An exposed β-strand poses a mixed chemical problem: its backbone offers hydrogen bonds, while the side chains around it can be greasy or charged. Here a nanobody faced such a surface on 50S ribosomal protein L31e from Thermoprotei.

Target sequence: MSGEIKVWRSKIAPTTRGAIFRAKRWFYATFFSKAPEDKREASKRNWTQLARKLVEETNKEGVSDKGGRVIIYYKDEDGVFTPIRAEVEVYVLEPIKTITVPFTEGSETSENISEVEAEIEEE

Starting nanobody: EVQLVESGGGLVQPGGSLRLSCAASGFTFSESDMSWVRQAPGKGLEWVSYIRAKGKLKNYADSVKGRFTISRDNSKNTLYLQMNSLRAEDTASYYCARIPEENNGKVVWGQGTLVTVSS

The predicted pose of the binder on its target:
């Protein structure tokens, strides 16, 4: 059995190009910003090859502007990013409804902003 | 603890069929994406098929399309691989894999079940 394989997924993005960009940000944050020079350069070569293939294949399939998610299976080989496989899920995104939230400026009582913001978390 | 136990492998002639099973425990099976992965002797891993937790999204390696069918039974926490029209090239250890929901999580495998396709 091969060594330890890990997986990273983007959220569904409005375009597959945007999903690839999110993968780029994850790669640089995880394998580049804190790595020794030789490991970061090896990882960057591997990332660049993967990214080129992702862009080329989504262009070839005509889905660059479709909704999508990138899924990367990889190994961390002593700090070097080694991709094993990637998948691009492609979606047609359609609006379901619009929720209207009126805003009326109030002058009374403080709000518990901490509790509200705690419910709003970025993934 | 996540546990995956594959079964159903064996010796079969070319053109034959086998059905592999994978009994899963230690995680919420119905919410996990699952895969079958194989490794032929002396070769690297090949992803054979995957099935998303939502049940309808499946995919297959080109080498097995039309011959293999992945399925799951969430009530039994069991993943299946129906293998038809087997070829010598399908000889490999077959592993059930649980794909984590959390990012940067580990793919977990079972011990594998050996499929040998030989005249």
């Amino acid at each position: 059995m091969s060594g330890e394989i890990k997986v990273w997924r983007s959220k569904i993005a409005p375009t597959t190009r945007g999903a690839i960009f999110r993968a780029k940000r994850w790669f640089y944050a995880t394998f580049f910003s804190k790595a020794p020079e030789d490991k970061r350069e090896a990882s960057k070569r591997n990332w660049t090859q993967l990214a080129r293939k992702l862009v080329e294949e989504t262009n070839k399939e005509g889905v660059s502007d479709k909704g999508g998610r990138v899924i990367i299976y990889y190994k961390d080989e002593d700090g070097v990013f080694t991709p094993i496989r990637a998948e691009v899920e492609v979606y047609v995104l359609e609006p379901i409804k619009t929720i209207t939230v009126p805003f009326t400026e109030g002058s009374e009582t403080s709000e518990n902003i901490s509790e509200v913001e705690a419910e709003i978390e970025e993934e | 603890e996540v546990q995956l136990v594959e079964s159903g492998g064996g010796l079969v002639q070319p053109g034959g069929s086998l059905r592999l099973s994978c009994a899963a425990s230690g995680f919420t099976f119905s919410e996990s994406d699952m895969s079958w992965v194989r490794q032929a002797p002396g070769k690297g891993l090949e992803w054979v098929s995957y099935i998303r937790a939502k049940g309808k999204l499946k995919n297959y390696a080109d080498s097995v399309k039309g011959r293999f069918t992945i399925s799951r039974d969430n009530s039994k926490n069991t993943l299946y691989l129906q293998m038809n029209s087997l070829r010598a090239e399908d000889t490999a250890s077959y592993y059930c894999a649980r794909i984590p929901e959390e990012n940067n999580g580990k793919v977990v495998w079972g011990q594998g079940t050996l499929v040998t396709v030989s005249s």

All structures and effects were computed, and none was measured experimentally. Numbering runs sequentially along each chain, without an antibody scheme. Each step made substitutions in the incumbent, the best nanobody so far.

Step 1 was p.Arg52Ala + p.Leu57Tyr + p.Asn103Asp + p.Asn104Phe. In CDR2, Arg52 had formed salt bridges with target Glu87 and Glu89, while Leu57 had no steady partner. In CDR3, Asn103 had lain against target Trp8 and Arg9, and Asn104 had hydrogen-bonded to target Val7, Trp26 and Tyr74. Predicted affinity was much lower. The variant could not be placed reliably, but removing a cation from beside two carboxylates plausibly contributed.

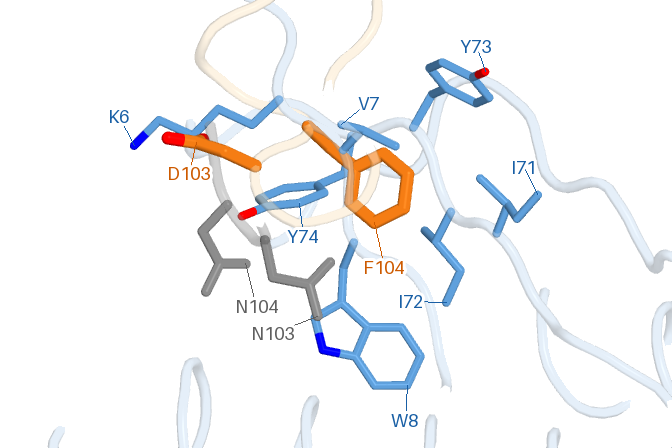
Substitutions p.Asn103Asp + p.Asn104Phe overlaid on the incumbent's pose near target Trp8 and Tyr74, with old side chains gray, new ones orange and target residues blue. Dashes in these pictures mark polar contacts in a single prediction; only those that persist from model to model count as bonds in the text.

Step 2, p.Asp33Gln + p.Val107Ile, changed an aspartate paired with target Arg9 and a valine touching target Ile5 and Tyr73. The predicted effect was neutral, and the incumbent stayed. Ile107 additionally reached target Val7, whereas Gln33 only grazed target Tyr73. Extra packing may have offset the lost salt bridge.

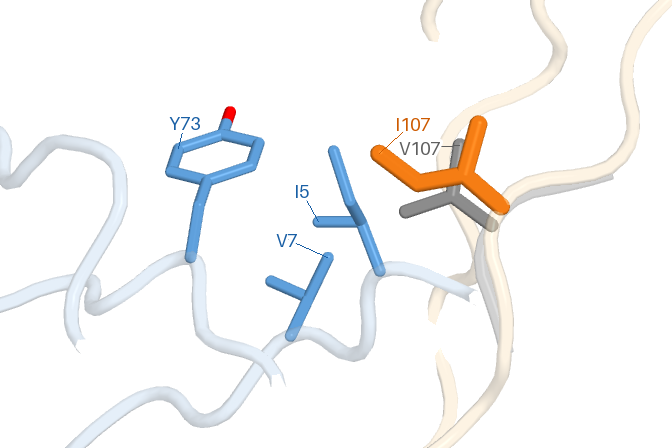
Substitution p.Val107Ile beside target Ile5, Val7 and Tyr73.

Step 3 introduced p.Ile99Phe + p.Val107Phe. Between them, Ile99 and Val107 had covered target Ile5, Val7 and Tyr73. A large predicted loss followed, with no dependable model of the complex. Two aromatic rings may have been too bulky for this hydrophobic patch.

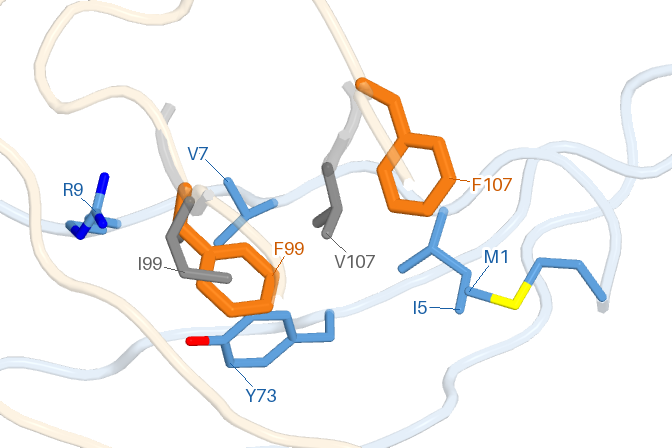
Substitutions p.Ile99Phe + p.Val107Phe overlaid on the incumbent's pose near target Ile5, Val7 and Tyr73.

Step 4 was p.Gly55Asn + p.Lys106Ser. Gly55 had made no lasting contact, and Lys106 had formed a salt bridge with target Glu4. The predicted effect was positive, making this the incumbent. Ser106 packed against target Glu4 and hydrogen-bonded to it, Asn55 found no partner, and Val107 lost contact with target Tyr73. A short hydroxyl side chain may cost less to immobilize than a flexible lysine, although neither substitution was tested alone.

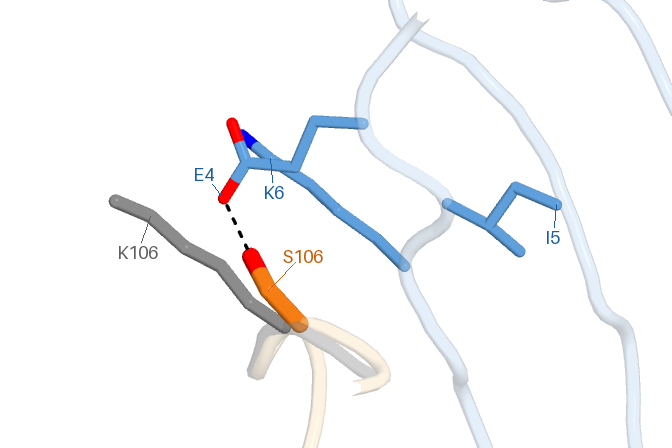
Substitution p.Lys106Ser beside target Glu4, Ile5 and Lys6.

Step 5, p.Tyr50Asp + p.Lys56Gly, replaced a tyrosine resting on target Glu87 and a lysine without a steady contact. Predicted affinity was higher, and both were carried forward. Framework Trp47 gained packing on target Ile84, and Gly56 remained unengaged. Asp50, however, put a negative charge near target Glu87, which would ordinarily repel it, so the contacts did not readily explain the gain.

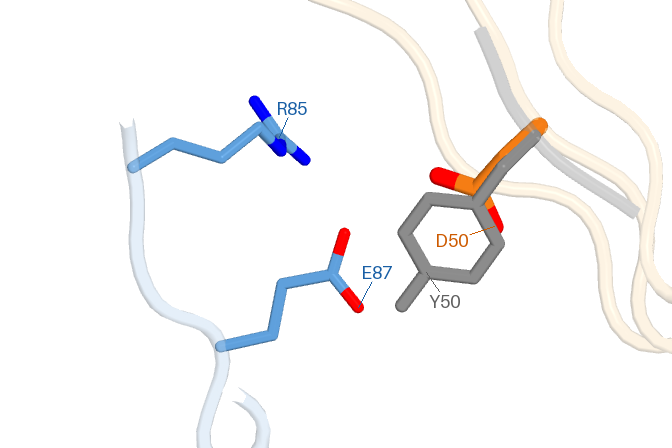
Substitution p.Tyr50Asp beside target Arg85 and Glu87.

Step 6 combined p.Ser32Ala + p.Asp33Gln + p.Asn104Gly + p.Val107Ile. Ser32 had lacked a partner, Asp33 had paired with target Arg9, Asn104 had bonded to target Val7, Trp26 and Tyr74, and Val107 had held target Ile5. The variant was expected to be a stronger binder and became the incumbent. Gln33 hydrogen-bonded to target Arg9 and Tyr73, and Ile107 spanned target Ile5, Val7 and Tyr73. Gly104 kept only the backbone bond to target Val7, and Glu101 lost a backbone bond to target Arg9. Because Gln33 with Ile107 had been neutral in step 2, glycine's conformational freedom may have helped, though Ala32 or the changed background could also have mattered.

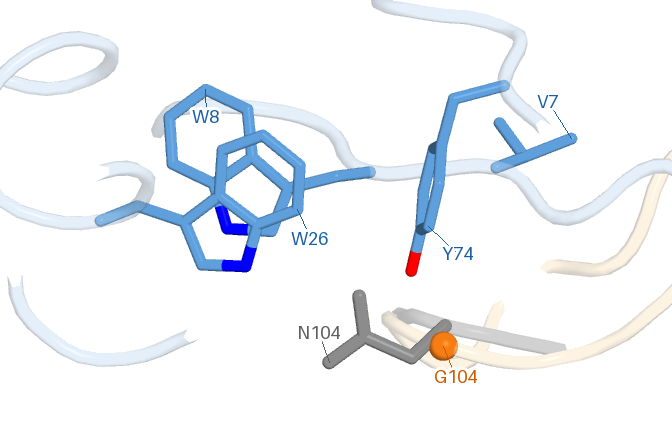
Substitution p.Asn104Gly beside target Val7, Trp8, Trp26 and Tyr74.

Step 7 was p.Ile99Val + p.Gly104Leu + p.Gly105Ser + p.Ser106Tyr. Ile99 had contacted target Val7 and Tyr73, both glycines had bonded to the backbone of target Val7, and Ser106 had engaged target Glu4. The predicted effect was strongly negative. Val99 made only glancing contacts, Ser105 now met target Glu4 and Lys6, and Tyr106 paired with the backbone of target Ile5. Framework contacts also moved, suggesting that CDR3 had slipped along the target strand.

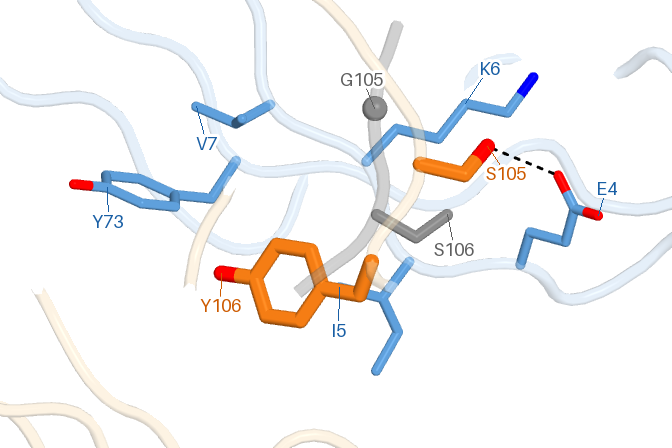
Substitutions p.Gly105Ser + p.Ser106Tyr beside target Glu4, Ile5, Lys6 and Val7.

Step 8, p.Gln33Asp + p.Ala53Gly, exchanged the glutamine bonded to target Arg9 and Tyr73 and an alanine with no regular partner. Predicted affinity was essentially unchanged, and neither was kept. Asp33 recovered its salt bridge with target Arg9, and Glu101 its backbone bond to the same residue. The charged and neutral arrangements appeared roughly equivalent.

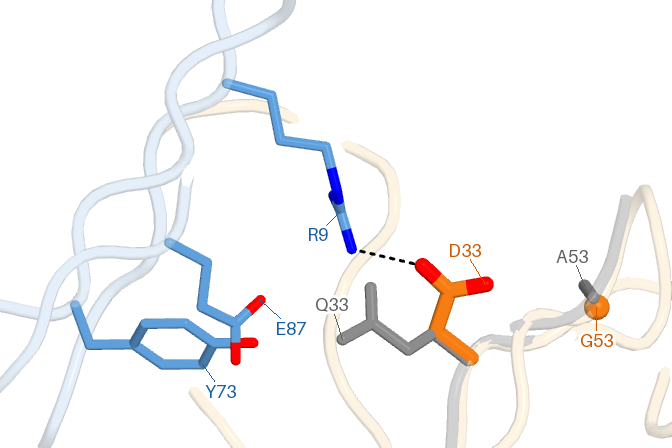
Substitutions p.Gln33Asp + p.Ala53Gly with target Arg9, Tyr73 and Glu87.

Step 9 introduced p.Ile99Met + p.Glu101Gly. Ile99 had sat on target Val7 and Tyr73, while Glu101 had only brushed target Arg9. The variant was expected to be a much weaker binder, and its placement was uncertain. Methionine preserves hydrophobicity, so isoleucine's branched shape may have mattered, although the added glycine could also have loosened the loop.

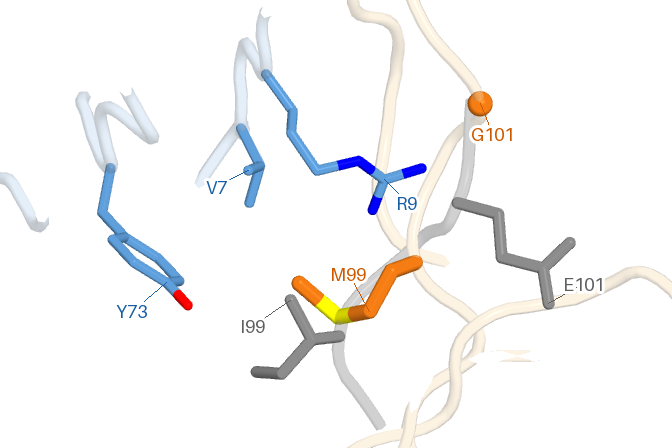
Substitutions p.Ile99Met + p.Glu101Gly with target Val7, Arg9 and Tyr73.

Step 10 was p.Arg52His + p.Ile99Thr + p.Gly105Met + p.Ser106Arg. On the target, the old residues had respectively engaged Glu87 and Glu89, Val7 and Tyr73, the Val7 backbone, and Glu4. The predicted loss was large. His52 scarcely reached the two glutamates, and Thr99 kept target Val7 but lost Tyr73. Met105 preserved the backbone bond, and Arg106 formed a salt bridge with target Glu4, which apparently could not make up for the contacts lost elsewhere.

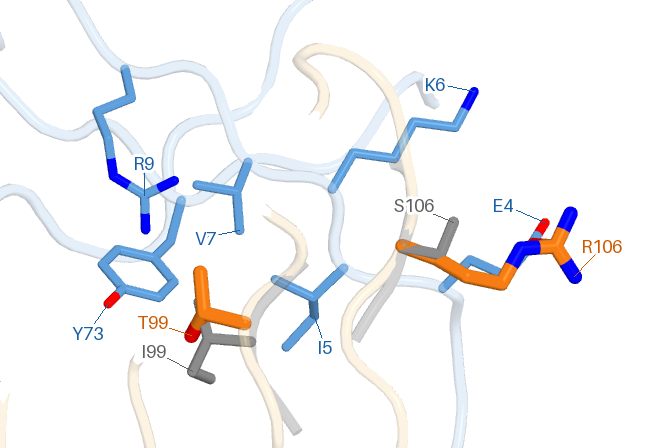
Substitutions p.Ile99Thr + p.Ser106Arg with target Glu4, Val7 and Tyr73.

Step 11 combined p.Gln33Lys + p.Ile99Leu + p.Gly104Ala + p.Ile107Val. Gln33 had bonded to target Arg9 and Tyr73, Gly104 to target Val7, and the isoleucines had covered the hydrophobic patch. Predicted affinity was far lower, and no trustworthy pose emerged. Repulsion between Lys33 and target Arg9, or poorer packing on the patch, could have been responsible.

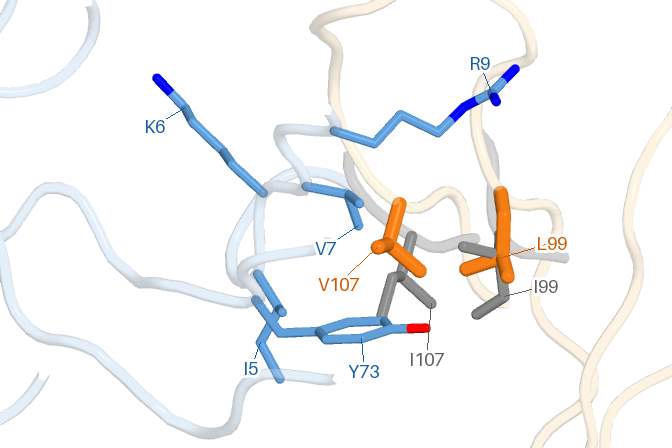
Substitutions p.Ile99Leu + p.Ile107Val with target Ile5, Val7 and Tyr73.

Step 12, p.Ile99Phe + p.Asn103Thr + p.Gly104His + p.Ser106Asn, altered CDR3 residues that had together touched target Glu4, Val7, Trp8, Arg9 and Tyr73. The predicted effect was sharply negative. New contacts could not be assigned, though rings at binder positions 99 and 104 might have crowded the target strand.

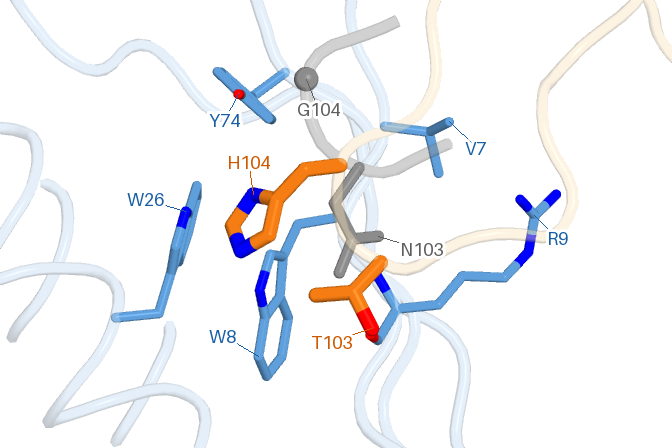
Substitutions p.Asn103Thr + p.Gly104His with target Val7, Trp8 and Arg9.

Step 13 was p.Arg52Leu + p.Glu101Tyr. Arg52 had bridged target Glu87 and Glu89, and Glu101 had lightly touched target Arg9. Predicted affinity was lower. Leu52 only skimmed target Glu89, while Tyr101 remained as marginal as the glutamate it replaced. The lost salt bridges were therefore the likelier cause, since a hydrocarbon cannot balance carboxylate charge.

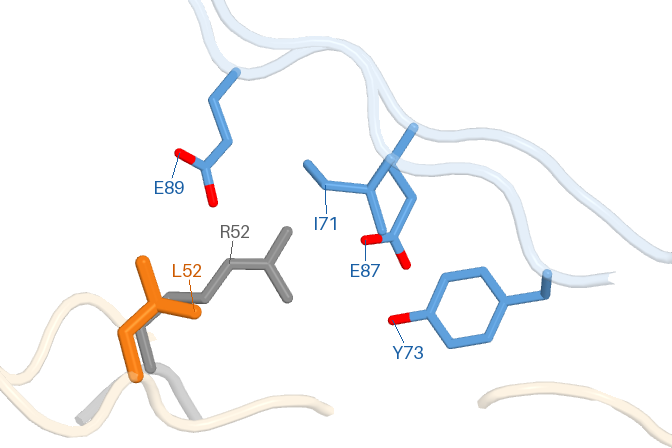
Substitution p.Arg52Leu beside target Glu87 and Glu89.

Step 14 introduced p.Arg52Pro + p.Ile99Ser + p.Asn103Ala + p.Gly104Ser. Arg52 had held the target's glutamate pair, and the others had contacted target Val7, Trp8, Arg9 and Tyr73. A far weaker binder was expected, and its orientation was unresolved. Removing charge and packing surface together probably left too little to anchor it.

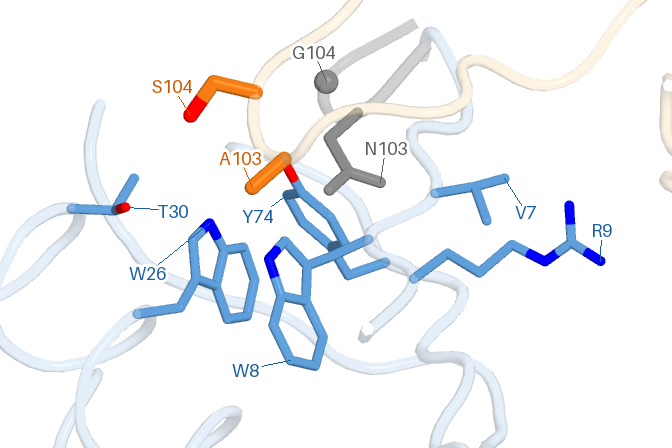
Substitutions p.Asn103Ala + p.Gly104Ser with target Val7, Trp8, Arg9 and Trp26.

Step 15, p.Ala53Gly + p.Glu101Gln, changed an unengaged alanine and the glutamate at the fringe of target Arg9. Predicted affinity stayed about level, and the incumbent was retained. Gln101 hydrogen-bonded to target Arg9, but binder Arg52 now lay near that same positive charge, and Trp47 lost its packing on target Tyr73. These changes may have cancelled out.

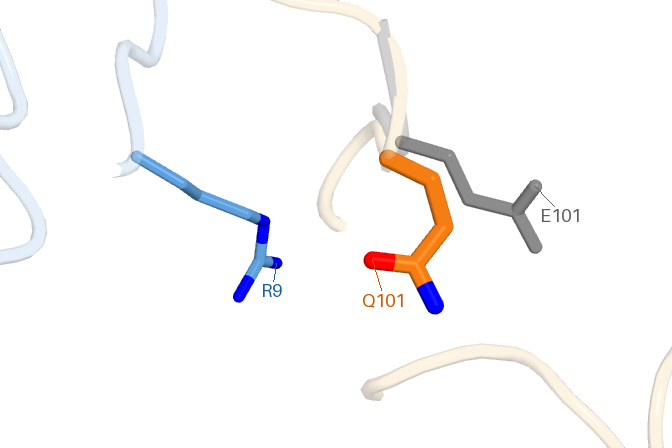
Substitution p.Glu101Gln beside target Arg9.

The best design was thus the product of step 6, with much higher predicted affinity than the start and a confidently modelled interface. It carried p.Ser32Ala + p.Asp33Gln + p.Tyr50Asp + p.Gly55Asn + p.Lys56Gly + p.Asn104Gly + p.Lys106Ser + p.Val107Ile.

Final nanobody: EVQLVESGGGLVQPGGSLRLSCAASGFTFSEAQMSWVRQAPGKGLEWVSDIRAKNGLKNYADSVKGRFTISRDNSKNTLYLQMNSLRAEDTASYYCARIPEENGGSIVWGQGTLVTVSS

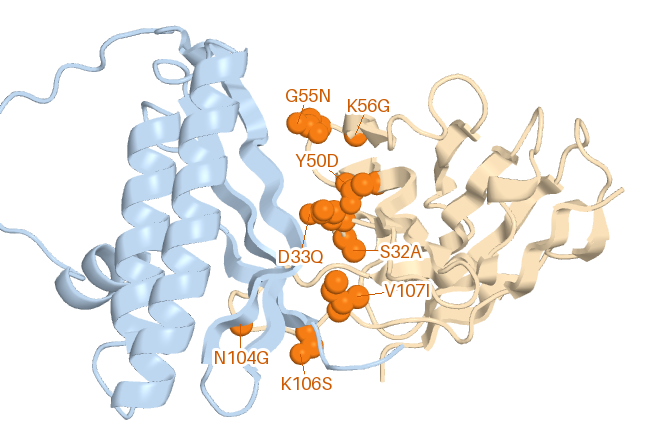
The final complex, with the target pale blue, the binder pale orange and side chains differing from the start as orange spheres.

The predictions favored a CDR3 whose backbone paired with target Ile5 and Val7 through Ile107, Gly104 and Gly105. Alongside, they favored branched aliphatic side chains, Ile99 and Ile107, over the target's hydrophobic patch, Asn103 against target Trp8 and Arg9, and a small polar Ser106 at target Glu4. Arg52 supplied positive charge for target Glu87 and Glu89, while either Gln or Asp at position 33 suited target Arg9. In the framework, Trp47 covered target Tyr73 and Arg85, and Leu45, Tyr95 and Trp109 met target Met1.

The predictions disfavored every variant that replaced Arg52, Ile99, Asn103 or Gly105, or enlarged Gly104, although none of these changes was made alone. On that evidence, a binder should avoid reshaping the isoleucine at 99, adding bulk to the strand-pairing glycines, or leaving the target's glutamate pair without its arginine.